# Nanobody variants against [ribosomal protein bS18]-alanine N-acetyltransferase

The target is [ribosomal protein bS18]-alanine N-acetyltransferase from Erysipelotrichales.

Target sequence: MLRKMEERDIQAVLEIEELCFTSRWSETMLRYEMSENEFASFYVYEAANEIVGFIDFWITFEECQLAQIAVHPSHRRKGIADLMMQKMESIANQEGCERITLEVRVSNTAARSLYAHYDYMELNIRKGYYSDNGEDALVMCKALGGGNA

Starting nanobody and first reference (both chains numbered sequentially): EVQLVESGGGVVQPGGSLRLSCAASGFTSRTVVEYWYRQAAGIERELIASIYFGGLTDYADSVKGRFTISRDNSENTMYLQMNSLRAEDTGLYYCVKVYPSLAAGDGGGSPIHWGQGTLVTVSS

All structures and outcomes here are computed predictions, with nothing measured in a lab.

## 1. G107I/H113L

Incorporating G107I/H113L is predicted to reduce affinity. In the reference's CDR3, G107 grazes target C20, while H113 hydrogen-bonds to the backbone of target Y129 and rests on target S131. Leucine's side chain cannot make that bond, which may explain the loss, but the variant has no reliable pose to check.

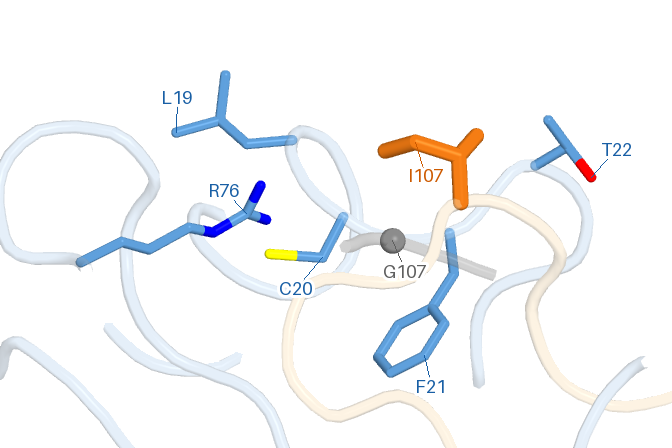
G107I near target L19, C20, F21, T22 and R76, with the old residue gray, the new one orange and the target's residues blue. Here and below, any dashes link polar atoms that lie close in one sampled model; the discussion ignores those that don't recur across predictions.

## 2. Y52L/G54Y

The predicted affinity conferred by Y52L/G54Y trails that of the reference. CDR2 residue Y52 lies against M29 and Y32 on a target helix, and binder G54 just reaches target Y32, N37 and F39. The variant cannot be placed confidently, so lost aromatic packing at 52 and crowding at 54 both remain possible causes.

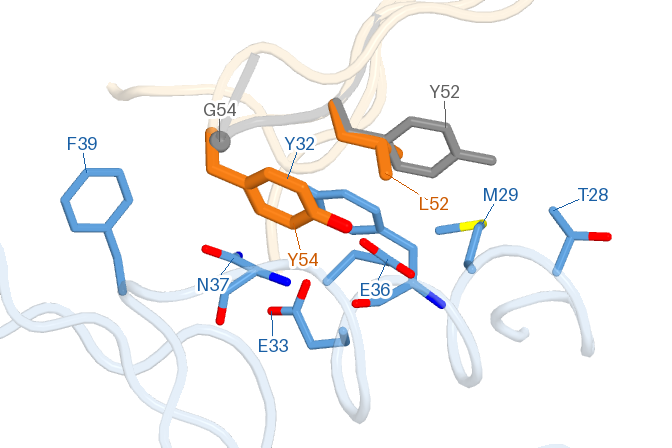
Y52L/G54Y laid onto the reference pose, near target M29, Y32, N37 and F39.

## 3. G54I/A103L

Here G54I/A103L lowers predicted binding. In CDR3, A103 touches target F21 and shares a backbone hydrogen bond with target I69, while binder G54 skims the surface around target N37. Both edits add bulk where room may be scarce, though the new contacts are too uncertain to confirm this.

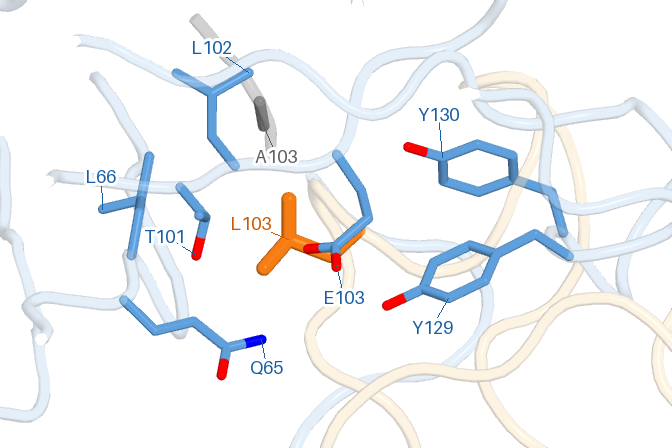
A103L laid onto the reference pose, near target Q65, L66, E103, Y129 and Y130.

## 4. F53I/S101R

F53I/S101R is predicted to weaken binding to the target. Binder F53 sits on target F39, W58 and T60, and binder S101 pairs its backbone with target strand residue A67. No dependable pose emerges. Isoleucine may cover the aromatic patch poorly, or arginine may be too large beside the strand.

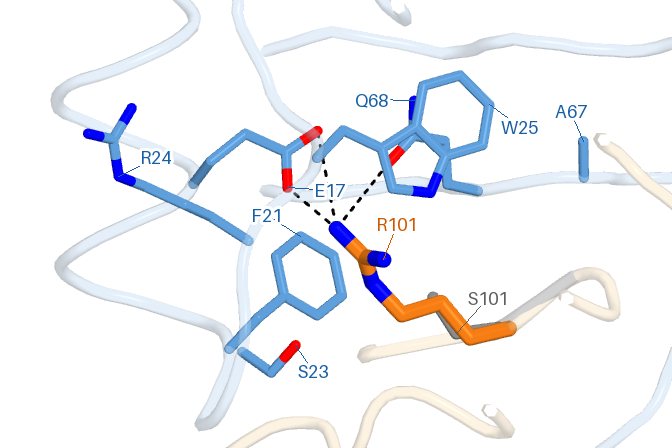
S101R near target E17, F21, W25, A67 and Q68.

## 5. G107Q

Incorporating G107Q is expected to leave affinity about the same, and the edit is not kept. This CDR3 position trades a glancing contact with target C20 for packing against target N108. Binder G109 and S110 gain backbone hydrogen bonds to target T22 and S131, respectively, while S110 loses its bond to target W25. These changes may cancel out.

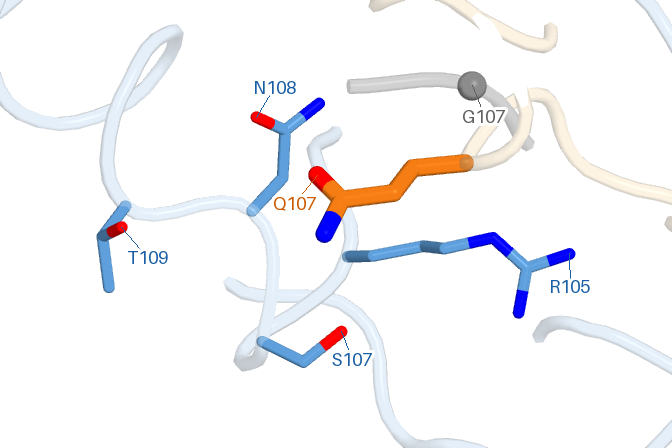
G107Q near target R105, S107, N108 and T109, with the reference binder laid onto the new pose.

## 6. F53R/Y99I

The modelled affinity of F53R/Y99I falls below that of the reference. The binder gives up two rings: F53, which covers target F39, W58 and T60, and Y99, which leans on target Y129. Either loss could matter, as could a charge on the aromatic patch, but the pose is too uncertain to tell.

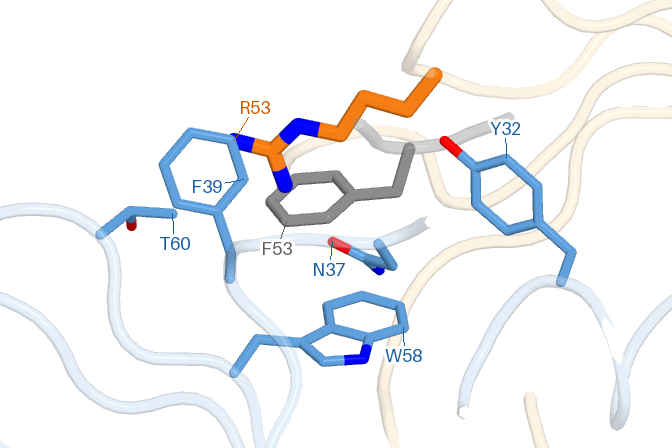
F53R near target Y32, N37, F39, W58 and T60.

## 7. Y99N

Here Y99N lowers computed binding. This lone CDR3 edit removes the ring that meets target Y129, and the variant has no trustworthy placement. Small, polar asparagine probably cannot replace that aromatic packing, a reading that also fits Y99I in variant 6.

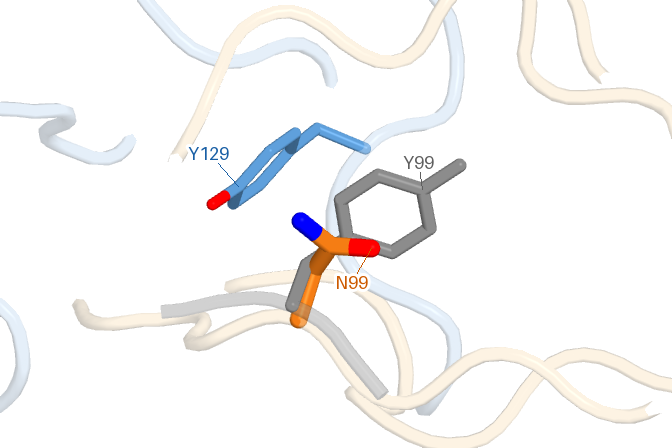
Y99N laid onto the reference pose, beside target Y129.

## 8. S101G/A104L

S101G/A104L greatly strengthens predicted binding to the target, and this variant becomes the reference. Where binder A104 hardly reaches target I69, L104 nestles against target I69, A70, V71 and A81, and its backbone hydrogen-bonds to target I69 and N108. Binder G101 keeps the backbone bond with target A67 and adds one to target Y130.

Between the edits, binder L102 leaves target L66, L102 and E103, gaining contact with target F21 and a backbone bond with target I69. Leucine at 104 plausibly fills a hydrophobic pocket while glycine lets CDR3 adjust, but neither edit is tested alone.

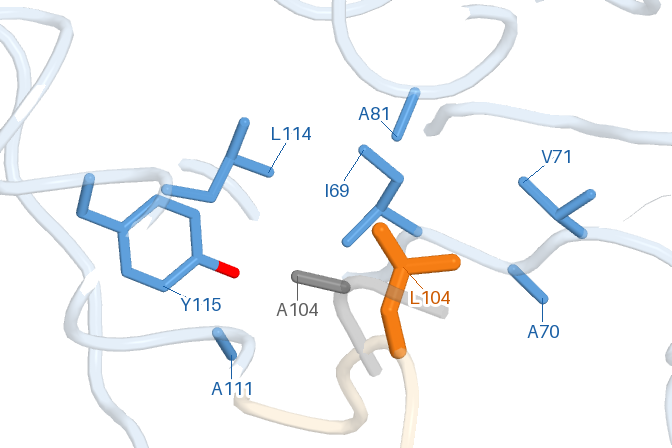
A104L among target I69, A70, V71, A81, A111, L114 and Y115.

## 9. P100N/G105R

Incorporating P100N/G105R is predicted to reduce affinity sharply. Binder P100 presses on target W58 and A67, with a backbone hydrogen bond to target Y129, while binder G105 brushes target R76 and N108. The variant yields no reliable pose. Losing proline may cost packing and loop rigidity, and the new arginine may be repelled by target R76.

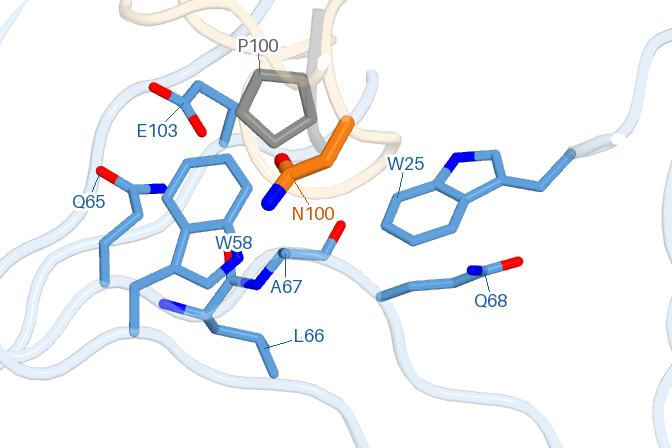
P100N laid onto the reference pose, near target W25, W58, Q65 and A67.

## 10. L56A/P111A

The predicted affinity conferred by L56A/P111A roughly equals that of the reference, which stays as it is. Binder A56 keeps target Y32 but loses target E36, and binder A111 keeps target Y129 but loses target Y130. The salt bridge from binder D106 to target R105 also disappears. The lost contacts therefore seem to contribute little.

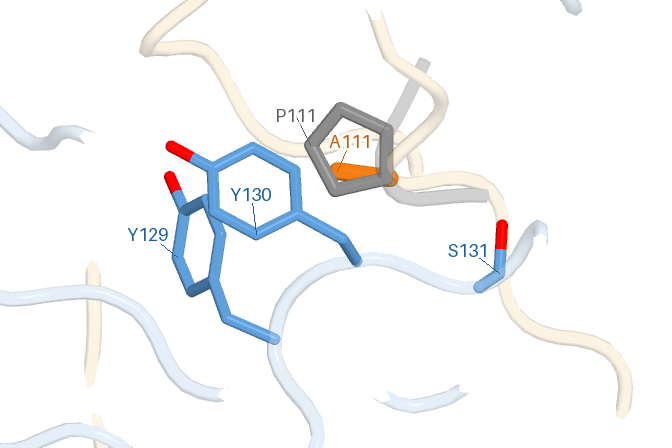
P111A beside target Y129, Y130 and S131.

## 11. F53M/L56G

Here F53M/L56G raises modelled binding, and both edits join the reference. Binder M53 retains target F39 and W58 and exchanges target T60 for N37. Position 56 gives up its packing against target Y32 and E36, but the backbones of both edited residues now hydrogen-bond to target Y32. A flexible methionine and less bulk nearby may let CDR2 settle more snugly, although the two effects are not separated.

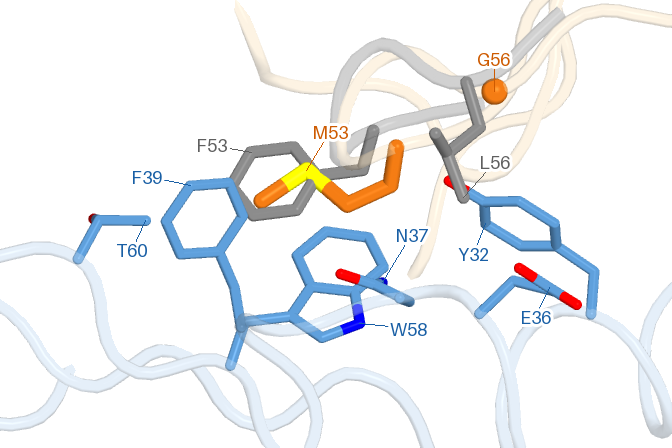
F53M/L56G near target Y32, E36, N37, F39, W58 and T60.

## 12. G54V/G109L

G54V/G109L greatly weakens predicted binding to the target. Two light contacts become fuller ones: binder V54 meets target Y32, N37 and F39, and binder L109 meets target T22, S23, Y130, S131 and D132. However, binder M53 loses its bond to target Y32 and its contact with target N37, and binder G101 loses its bond to target Y130. The added bulk may push both loops out of better positions.

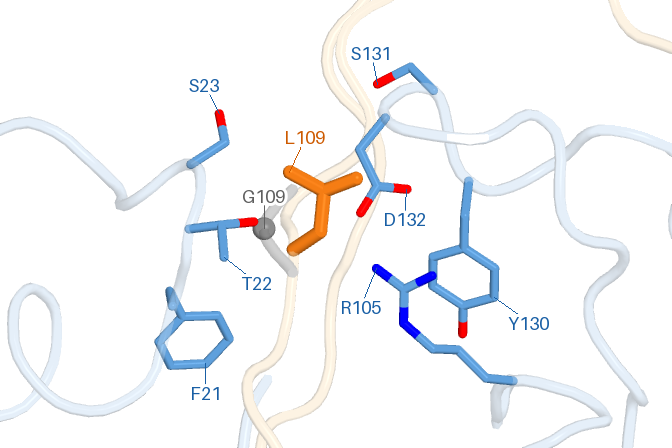
G109L among target F21, T22, S23, R105, Y130, S131 and D132.

## 13. S110L

Incorporating S110L is predicted to boost affinity, and the edit is carried forward. This CDR3 residue keeps its backbone pairing with target S23 and now also lies against target W25 and M29. Covering those nonpolar side chains with leucine is the likely benefit. Elsewhere, binder V98 replaces V33 against target M29, and binder S29 and G108 gain hydrogen bonds to target E103 and T22, respectively.

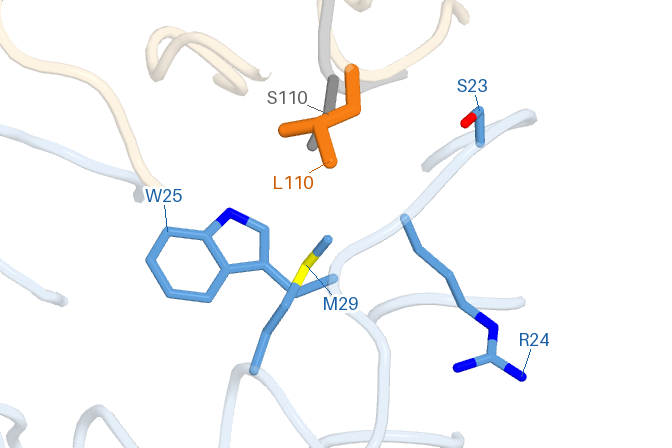
S110L beside target S23, R24, W25 and M29.

## 14. R30Y/M53W

The computed affinity conferred by R30Y/M53W trails that of the reference by a wide margin. In CDR1, position 30 stays on target W58 but shifts from target T60 to Q65. Binder W53 also keeps target W58, yet lacks methionine's contacts with target N37 and F39 and its backbone bond to target Y32. Binder V32 and L110 both lose target M29. Two large rings around target W58 may be more than the site can accommodate.

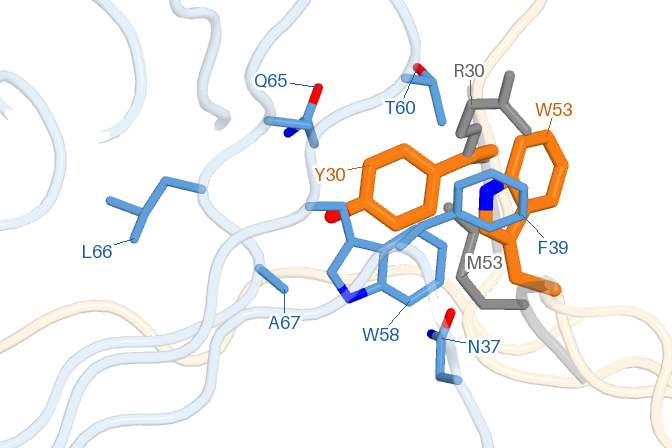
R30Y/M53W near target N37, F39, W58, T60 and Q65.

## 15. G56Y

G56Y leaves predicted binding to the target essentially unchanged, so the reference keeps glycine. The tyrosine rests on target Y32 and E36, and binder D58 gains a hydrogen bond to target Y32. In exchange, binder positions 53 and 56 lose their backbone bonds to that residue, in what appears to be an even trade.

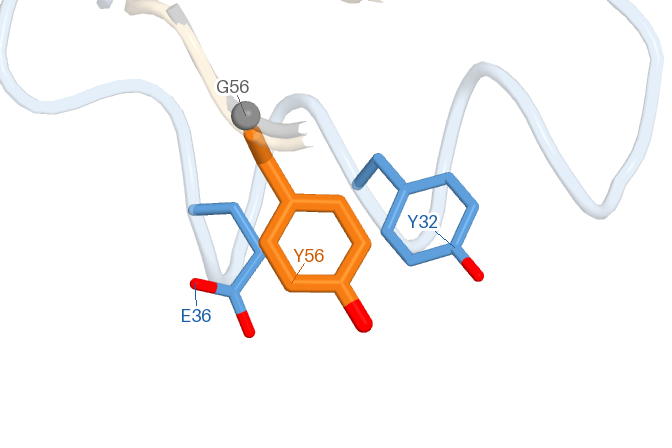
G56Y beside target Y32 and E36.

## Final design

The best design overall is variant 13, which carries F53M/L56G/S101G/A104L/S110L. It is predicted to bind far better than the start, and its interface is modelled with confidence.

Final sequence: EVQLVESGGGVVQPGGSLRLSCAASGFTSRTVVEYWYRQAAGIERELIASIYMGGGTDYADSVKGRFTISRDNSENTMYLQMNSLRAEDTGLYYCVKVYPGLALGDGGGLPIHWGQGTLVTVSS

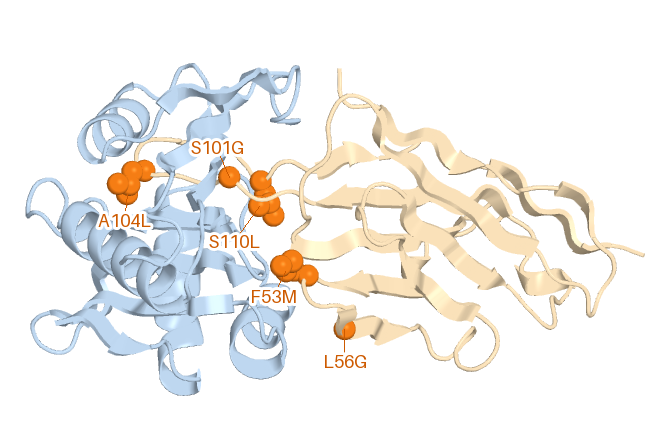
The whole final complex, with the target pale blue, the binder pale orange and the side chains that differ from the start as orange spheres.

## What this target wants from a binder

The predictions favor a CDR3 that combines backbone hydrogen bonds with well-placed hydrophobic side chains. Binder G101, L102 and L110 pair their backbones with target A67, I69 and S23, respectively. Leucine at 110 covers target W25 and M29 and helps on its own. Leucine at 104, against target I69, A70, V71 and A81, is favored together with glycine at 101.

Tyrosine is preferred at 99, against target Y129. Binder P100 and H113 also seem worth keeping, though each is only replaced alongside another edit. CDR1 adds contacts with target R126 and W58. In CDR2, the favored pair is flexible, nonpolar methionine at 53, on target F39 and W58, with glycine at 56. Position 56 is tolerant, however, and glutamine at 107 and alanine at 111 also appear acceptable.

The predictions argue against bulk at binder position 54, where tyrosine, isoleucine and valine all occur in weaker variants. The same caution covers isoleucine, arginine or tryptophan at 53, tyrosine at 30, arginine at 101 or 105, and leucine at 103 or 109. All of these come from paired edits, so individual blame is uncertain. Overall, extra packing seems to help most where a side chain reaches nonpolar target surface while its own backbone stays hydrogen-bonded to the target.